# Substitutions in an antibody Fv against a gamma carbonic anhydrase family protein

A lysine projects from a loop of the target and, in the starting complex, lies between opposite charges: an aspartate and an arginine of the antibody. The site also includes acidic loops, arginines and a patch of strand valines. The target is a gamma carbonic anhydrase family protein from Thermoproteaceae. All structures and binding changes here are a computational model's predictions, not measurements.

Target sequence: MPIVRVGDKVPRIGRNVFIASTAYVIGDVVIGDNVSIWPHAVIRGDEDSIVIGDNSNIQDGAVIHTDVGFPARIGRGVTIGHRAIVHGATVEDEVIIGMGAIVLNGAVIGSGSIVGAGAVVTQGTKIPPNSIVVGVPAKVVRQATDADREYIRNNYQAYLRLARMYMDNGVNL

Starting Fv: VH: QVQLVQSGAEVKKPGASVKVSCKASGYTFTEYFIHWVRQAPGQGLEWMGYIYPKTGLTKYNEKFKGKATMTSDTSASTAYMELSSLRSDDTAVYYCARGIGKHGHLKYWGQGTTVTVSS VL: DIVMTQSPSTLSASVGDRVTITCKASQSIYPLLAWYQQKPGKAPKLLISDADTLQSGVPSRFSGSGSGTEFTLTISSLQPDDFATYFCQQRFSQSRTFGQGTKLEIK

Predicted structure:
Amino acid sequence: MPIVRVGDKVPRIGRNVFIASTAYVIGDVVIGDNVSIWPHAVIRGDEDSIVIGDNSNIQDGAVIHTDVGFPARIGRGVTIGHRAIVHGATVEDEVIIGMGAIVLNGAVIGSGSIVGAGAVVTQGTKIPPNSIVVGVPAKVVRQATDADREYIRNNYQAYLRLARMYMDNGVNL
Amino acid sequence: QVQLVQSGAEVKKPGASVKVSCKASGYTFTEYFIHWVRQAPGQGLEWMGYIYPKTGLTKYNEKFKGKATMTSDTSASTAYMELSSLRSDDTAVYYCARGIGKHGHLKYWGQGTTVTVSS
Amino acid sequence: DIVMTQSPSTLSASVGDRVTITCKASQSIYPLLAWYQQKPGKAPKLLISDADTLQSGVPSRFSGSGSGTEFTLTISSLQPDDFATYFCQQRFSQSRTFGQGTKLEIK
């Protein structure tokens, strides 16, 4: 079963959520409406709590975990790319966390930002809104443009349609 | 059975300090936060802060930074809250509490400790 | 800090009445809200966790609802034992703030 209780905490799942059969959602986790969780993703709220806001997508092999005192708070319309790791961090609304990126305890990714593929956002780093962030360690390299913001919106909207297609066709991955 | 038993009532003069204890039993003390909550006479509940006994991690409500100090003794399964430089408006009932799981809502409460500050 | 505002501050009601108390958060806290009951001289008692989960041993006449910024506690048929002060509390942030309380009095 992809939804797993830990002690007195069972995940709370919103409406119209797609969860692939090989994904796991464990413990103190709140999943908003229209969220999609793709194959082999692991969302484990056993050290501290996790919230994933509406319309977000957690792509294949991504990991969201926490440490005591470092909850994970994922906003609305967020894309967590393939094999990305968000650990005890805050990702504000309408952000893309690029594939293979790592966001560590206490970091805050400001709204409307893009974290480039493979970037490592180190512990406690505060990224301002509307930032394009790359590298190891990750640095802001420019401001997000209107085109970047539109790209962010188009991405999560595409995942809303894709999840709907899977659910409407009875696809159980 | 989870229990939190607090130290007895205290009467103090302004400028003194007081240390309230909260002895835990019925669970693994180091694995759960202990929260402290204040209630002044006739008033509501105010969250003061917490301690995580395993690591000593604390977080304080800004209102009580510099006034309250939260510690624990893991060998005695006891949490402590010390109030310094007492004033008459520190007169209140002080509760310790533990949540459902590590970070759930506060289910288990001590009986409360009345601290009275009067000249 | 997330500010929790309860209404009304005081509510007078009779045995058998249906009563509703509201709690409003200054930002979305999803369903991460609890309701407590407190009687004079006693520690608070957790009634409902995470907006709508009734705690063991709490009478079924108590129910909670809401998500986001607005939450309600409902007592479907008020009993004499229910006259008390009720508090909400959020756990979305680490700073676990309470609402100011609602005193439920006998009419």

The prefixes H: and L: mark the antibody's heavy and light chains, and residues without a prefix belong to the target. Numbering is sequential along each chain and follows no antibody scheme. Each mutant is made from and compared with the best design so far, called the incumbent.

Mutant 1. With H:p.Gly101Asp and H:p.His103Asn in CDR-H3, the Fv is predicted to bind more tightly. The glycine has no steady partner, whereas H:Asp101 forms a salt bridge with the loop lysine, Lys9, which gives up its bridge to L:Asp50. H:His103 hydrogen-bonds to Asp28 and lies against Asp48 and Ser49; the smaller asparagine keeps the Asp48 contact and bonds to the Glu47 backbone. L:Leu32 also gains contact with Val30. Either charge pairing or a better fit to the acidic loop could explain the gain. Both substitutions are carried forward.

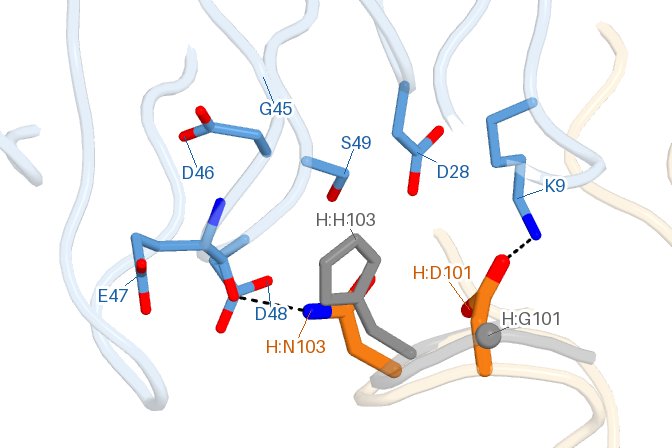
H:p.Gly101Asp and H:p.His103Asn, with old side chains in gray, new ones in orange, and target residues including Lys9, Asp28, Glu47 and Asp48 in blue. These views use one predicted model apiece and draw its polar contacts as dashes; the description keeps to bonds found in a majority of the models.

Mutant 2. L:p.Gln94Thr in CDR-L3 leaves predicted binding essentially unchanged. The shorter threonine still rests on Pro71 but loses glutamine's hydrogen bond to the Gly69 backbone. Meanwhile L:Asp50 regains Lys9, and L:Leu32 slips off Val30. The hydrogen bond seems either minor or compensated. The incumbent stays.

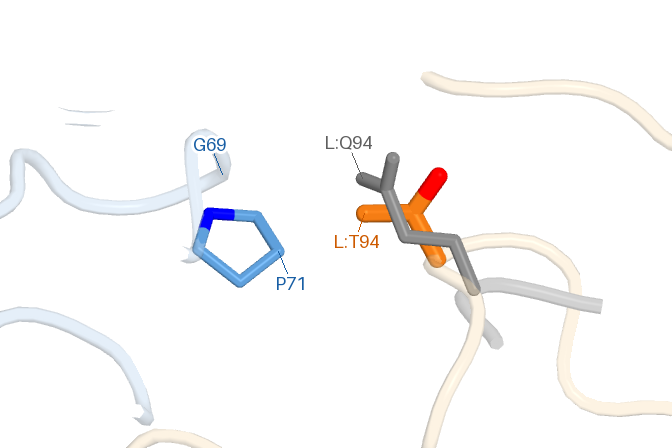
L:p.Gln94Thr beside target Gly69 and Pro71.

Mutant 3. H:p.Thr58Ile in CDR-H2 is computed to be about neutral. Neither side chain makes steady contact with the target, which probably explains why trading a hydroxyl for more hydrocarbon matters little. The substitution is not kept.

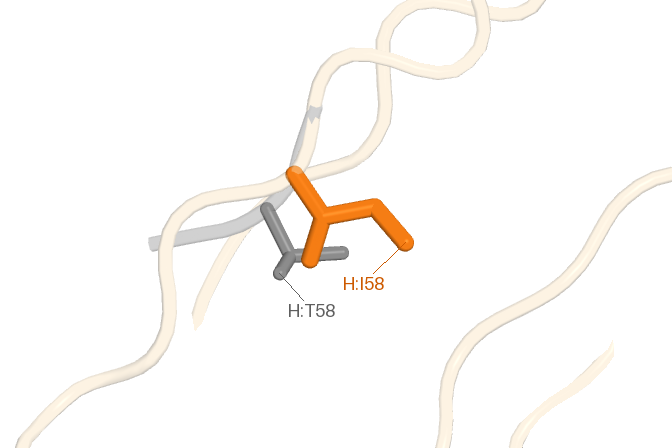
H:p.Thr58Ile, with no target residue near enough to be drawn.

Mutant 4. Combining H:p.Ile100Asn in CDR-H3 with L:p.Asp50Tyr in CDR-L2 gives a far poorer predicted binder. H:Ile100 only grazes Asp8 and Lys9, and asparagine has no lasting contact. L:Tyr50 lies against Arg12 and hydrogen-bonds to Asp28, but the aspartate's backbone hydrogen bond to Arg12 is gone. Arg12 also loses its packing with L:Pro31 while gaining a bond to L:Thr53. A bulky neutral ring may disturb this charged region, although the pair cannot be separated here. Both substitutions are discarded.

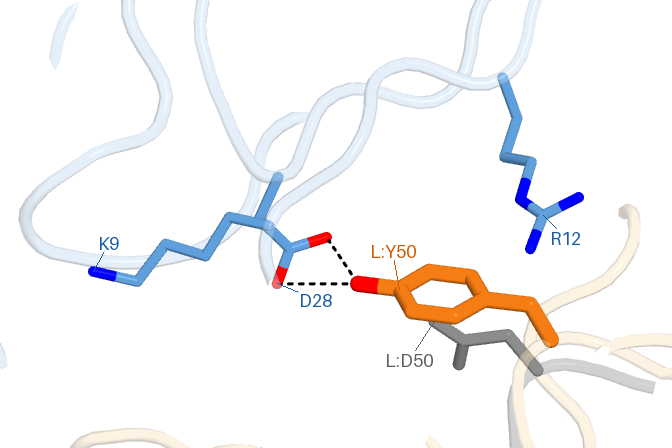
L:p.Asp50Tyr among target Lys9, Arg12 and Asp28.

Mutant 5. H:p.Leu57Met in CDR-H2 and L:p.Leu32Val in CDR-L1 together reduce predicted binding sharply. Leucine and methionine at H:57 both just brush Val68 and Gly69. L:Leu32 packs against Val30, whereas valine, a carbon shorter, scarcely reaches Val30 or Val51. L:Tyr30 loses Val30 too, and the bridge from H:Asp101 to Lys9 breaks. Looser cover of the valines and the lost charge pair are plausible causes. The incumbent stands.

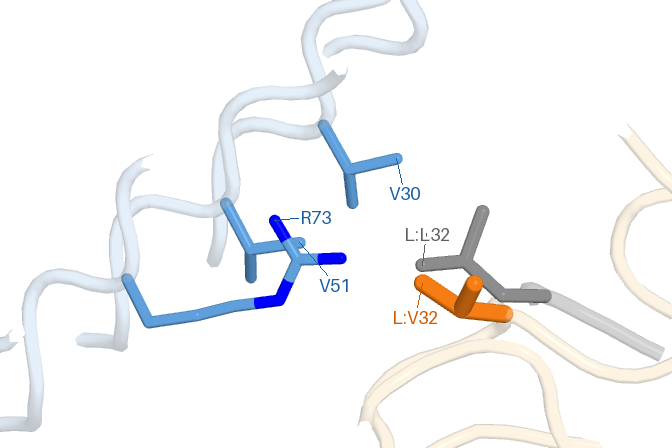
L:p.Leu32Val facing target Val30, Val51 and Arg73.

Mutant 6. An Fv carrying H:p.Asn103Trp with the CDR-L1 substitutions L:p.Tyr30Ser and L:p.Pro31Arg is predicted to bind about as well as the incumbent. Tryptophan spreads along the loop from Asp46 to Ser49 and hydrogen-bonds to Asp28, though H:Lys102 loses its salt bridge to Glu47. Where L:Tyr30 covers Val30, Val51 and Gly53, serine reaches only Val51. L:Arg31 keeps proline's contacts with Arg12 and Val30 but sets a positive charge beside Arg12. Gains and losses may cancel, and none of the substitutions is retained.

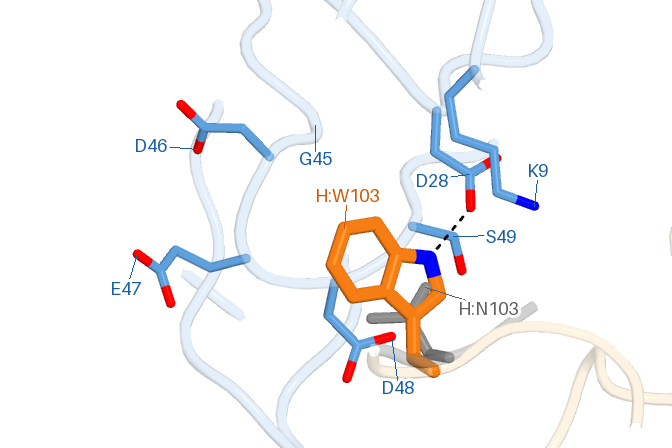
H:p.Asn103Trp with target Lys9, Asp28 and the stretch from Gly45 to Ser49.

Mutant 7. The combination of H:p.Asn103Arg, L:p.Tyr30Leu and L:p.Asp52Ile is computed to be strongly unfavorable. In the incumbent, these positions hold the acidic loop, cover the valine patch and form a salt bridge from CDR-L2 to Arg12, respectively. The mutant cannot be placed reliably on the target, so there are no new contacts to explain the loss. It is set aside.

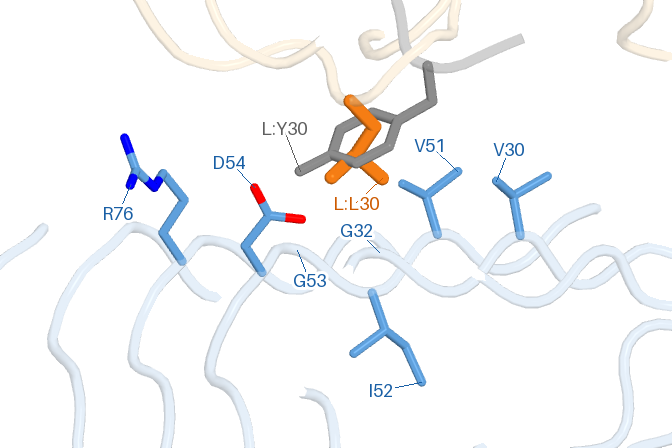
L:p.Tyr30Leu with target residues including Val30, Val51 and Gly53.

Mutant 8. After H:p.Ile100Tyr, predicted binding is much the same. The ring lies against Lys9, where isoleucine only skims Asp8 and Lys9. Extra packing at this marginal position apparently adds little, and the incumbent keeps isoleucine.

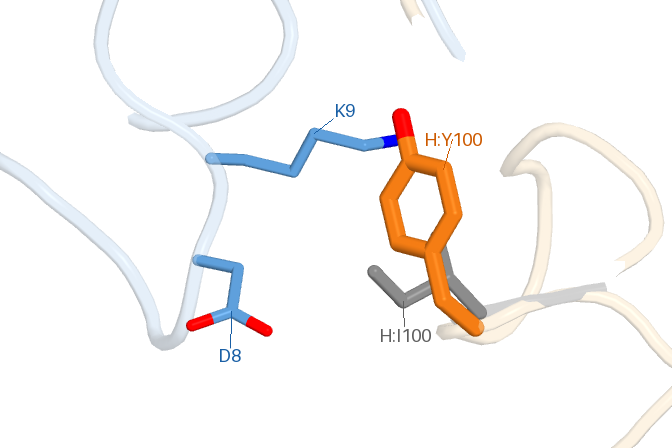
H:p.Ile100Tyr next to target Asp8 and Lys9.

Mutant 9. With L:p.Phe92Gly in CDR-L3, the Fv is predicted to bind much more weakly. The backbone hydrogen bond to Arg73 survives, but the ring's packing against Val51 and Arg73 disappears. L:Tyr30 also loses its hold on Val30, Val51 and Gly53. Added polar links, from L:Asp50 to Lys9 and from L:Thr53 to Arg12, do not compensate. This single substitution suggests that phenylalanine both buries hydrophobic surface and steadies the tyrosine; glycine's flexibility may add to the cost. Phenylalanine stays.

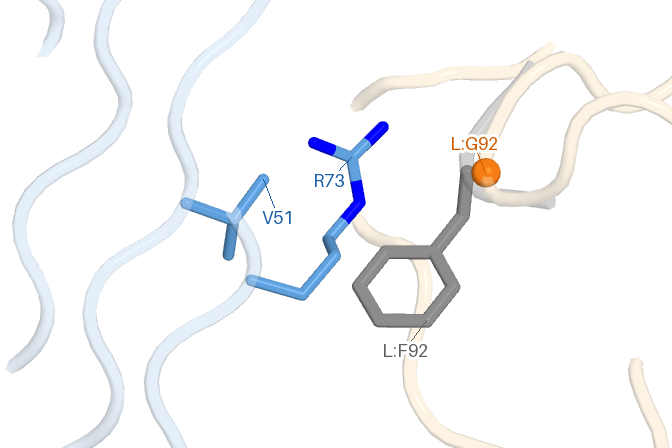
L:p.Phe92Gly opposite target Val51 and Arg73.

Mutant 10. H:p.Phe33Leu in CDR-H1 yields a better predicted binder. Both side chains rest against Val68, so that contact needs no aromatic ring. Elsewhere H:Lys59 gains a hydrogen bond to the Gly69 backbone, and L:Leu32 loses its packing on Val30. The smaller residue may let the heavy chain settle more comfortably against this target loop. This mutant becomes the incumbent.

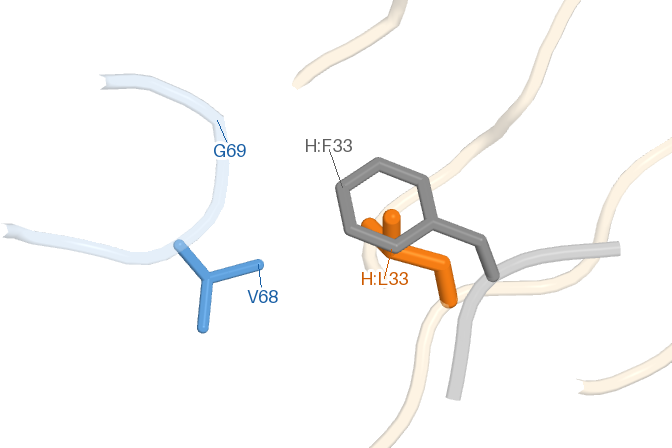
H:p.Phe33Leu near target Val68 and Gly69.

Mutant 11. H:p.Lys59Ser in CDR-H2 makes no appreciable difference to predicted binding. Serine loses the hydrogen bond to Gly69 and finds no other partner. That bond therefore seems to contribute little, and is unlikely by itself to explain the preceding gain. Lysine is retained.

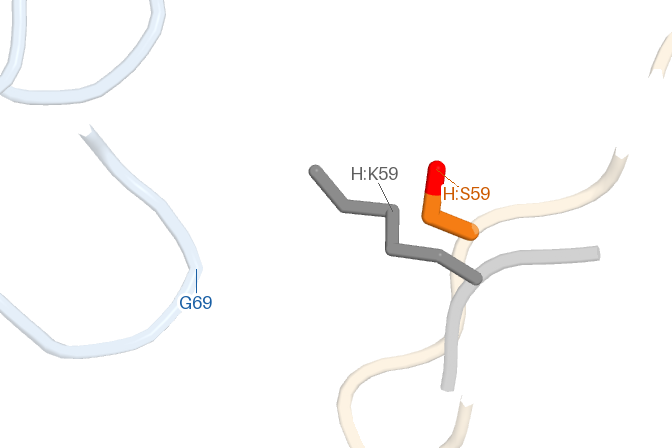
H:p.Lys59Ser with target Gly69.

Mutant 12. When H:p.Leu33Val, H:p.Asp101Gly and L:p.Gln94Thr are made together, predicted binding is improved. H:Val33 now hardly meets Val68, L:Thr94 lacks glutamine's contact with Pro71, and H:Asn103 no longer packs against Asp48. Restoring H:Gly101 removes a salt bridge to Lys9, which pairs with L:Asp50 instead. These changes are mostly losses and do not readily explain the result, though they suggest that H:Asp101 is dispensable. All three substitutions pass into the new incumbent.

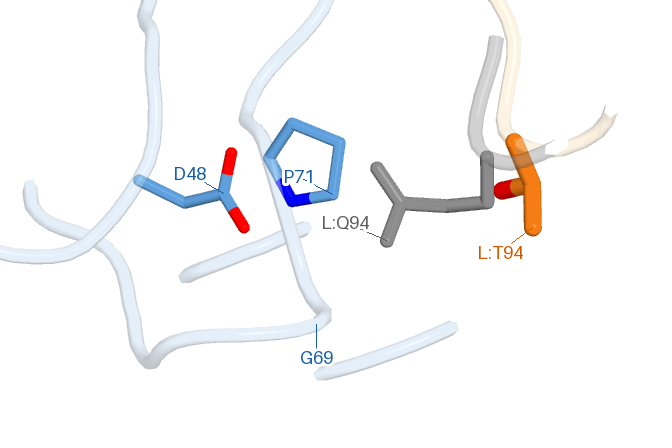
L:p.Gln94Thr with target Asp48, Gly69 and Pro71.

Mutant 13. L:p.Leu32Pro is computed to be unfavorable. Proline packs against Val30 and Val51, which leucine touches only lightly in this incumbent. L:Tyr30, however, exchanges its Val30 contact for a hydrogen bond to the Asp54 backbone. Both replacements at L:32, valine and proline, thus coincide with the tyrosine leaving Val30, suggesting that leucine helps shape CDR-L1. Leucine remains.

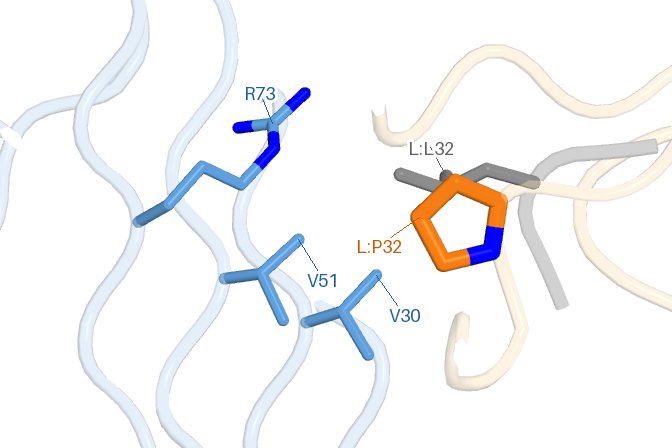
L:p.Leu32Pro beside target Val30, Val51 and Arg73.

Mutant 14. L:p.Asp52Glu gives a comparable predicted binder. Glutamate preserves the salt bridge to Arg12 and adds some packing against it. The flexible arginine can apparently accommodate either length of acidic side chain. The incumbent keeps aspartate.

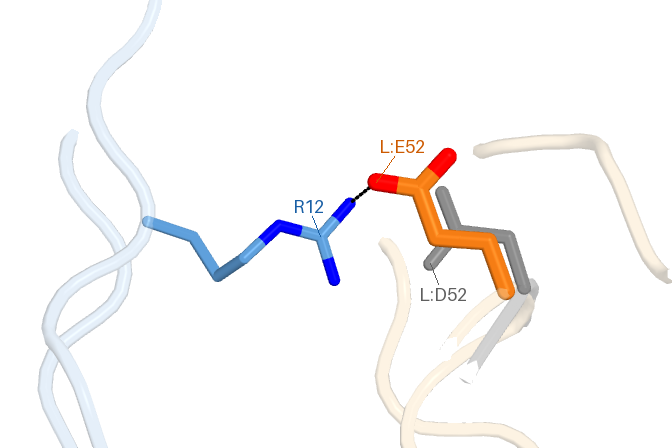
L:p.Asp52Glu alongside target Arg12.

Mutant 15. With L:p.Pro31Trp and the CDR-L3 substitution L:p.Arg91Glu, the Fv is predicted to bind more weakly. Tryptophan, like proline, contacts Arg12 and Val30. The charge reversal removes a like charge near Lys9 but sacrifices the salt bridge to Asp28, leaving L:Glu91 with only a glancing contact to Arg73. H:Lys102 loses packing on Glu47, while new contacts include H:Leu57 with Phe70 and H:His105 with Lys9. The missing bridge is a plausible cause, although tryptophan's bulk may contribute. Neither substitution is kept.

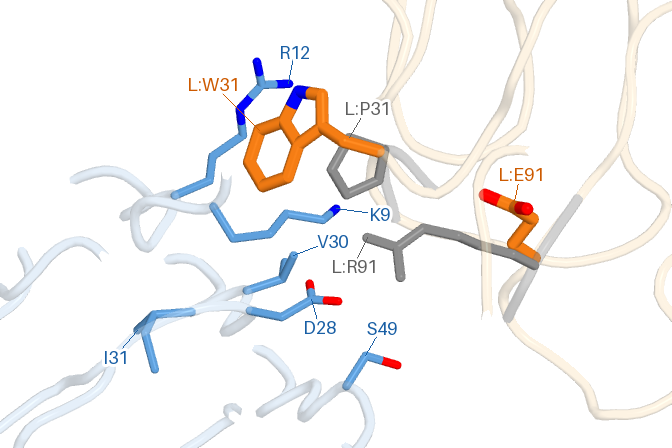
L:p.Pro31Trp and L:p.Arg91Glu with target residues including Lys9, Arg12, Asp28 and Val30.

Mutant 16. Together, H:p.Tyr52Lys in CDR-H2, L:p.Arg91Met and L:p.Phe92Ile greatly reduce predicted binding. They replace a ring on Val68, the charge paired with Asp28, and the ring on Val51 and Arg73. No dependable model of the complex emerges, so the new contacts are unknown. The loss is consistent with mutants 9 and 15 but cannot be assigned to one position. The incumbent is unchanged.

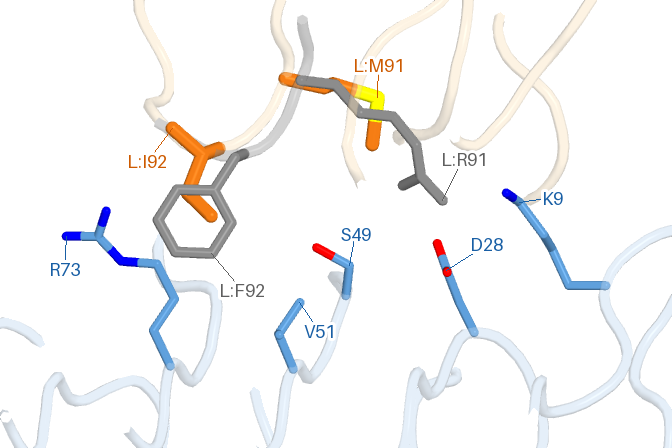
L:p.Arg91Met and L:p.Phe92Ile with target residues including Asp28, Val51 and Arg73.

The best design of the series is mutant 12, which has a confidently modelled interface and is predicted to bind far more tightly than the starting Fv. Its net substitutions are H:p.Phe33Val, H:p.His103Asn and L:p.Gln94Thr.

Final Fv: VH: QVQLVQSGAEVKKPGASVKVSCKASGYTFTEYVIHWVRQAPGQGLEWMGYIYPKTGLTKYNEKFKGKATMTSDTSASTAYMELSSLRSDDTAVYYCARGIGKNGHLKYWGQGTTVTVSS VL: DIVMTQSPSTLSASVGDRVTITCKASQSIYPLLAWYQQKPGKAPKLLISDADTLQSGVPSRFSGSGSGTEFTLTISSLQPDDFATYFCQQRFSTSRTFGQGTKLEIK

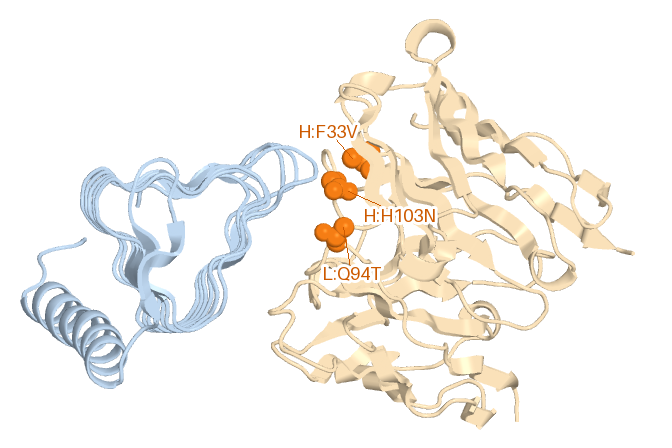
The whole final complex, with the target in pale blue, the binder in pale orange, and side chains that differ from the start as orange spheres.

Against this target, the predictions favor hydrophobic cover for the strand residues Val30 and Val51. The clearest evidence is for the ring of L:Phe92, which lies on Val51 and Arg73, and for leucine at L:32. L:Tyr30 and L:Pro31 complete the cover, though their replacement is tolerated in one combination.

Around this patch, the favored design matches charges: L:Asp50 with Lys9, an acid of either length at L:52 with Arg12, L:Arg91 with Asp28, and H:Lys102 with Glu47. No mutant isolates the value of these charges. H:Asn103 offers Asp48 a hydrogen bond, and H:Tyr52 rests on Val68, beside which a smaller aliphatic residue at H:33 is preferred to phenylalanine. The single substitutions at H:58, H:59, H:100 and L:94 have little predicted effect.

The predictions argue against stripping the side chain from L:92 or placing proline at L:32. Less certainly, because the evidence comes from combined substitutions, they disfavor shortening L:32 to valine, putting a bulky ring at L:50, and giving up the acid at L:52 or the arginine at L:91.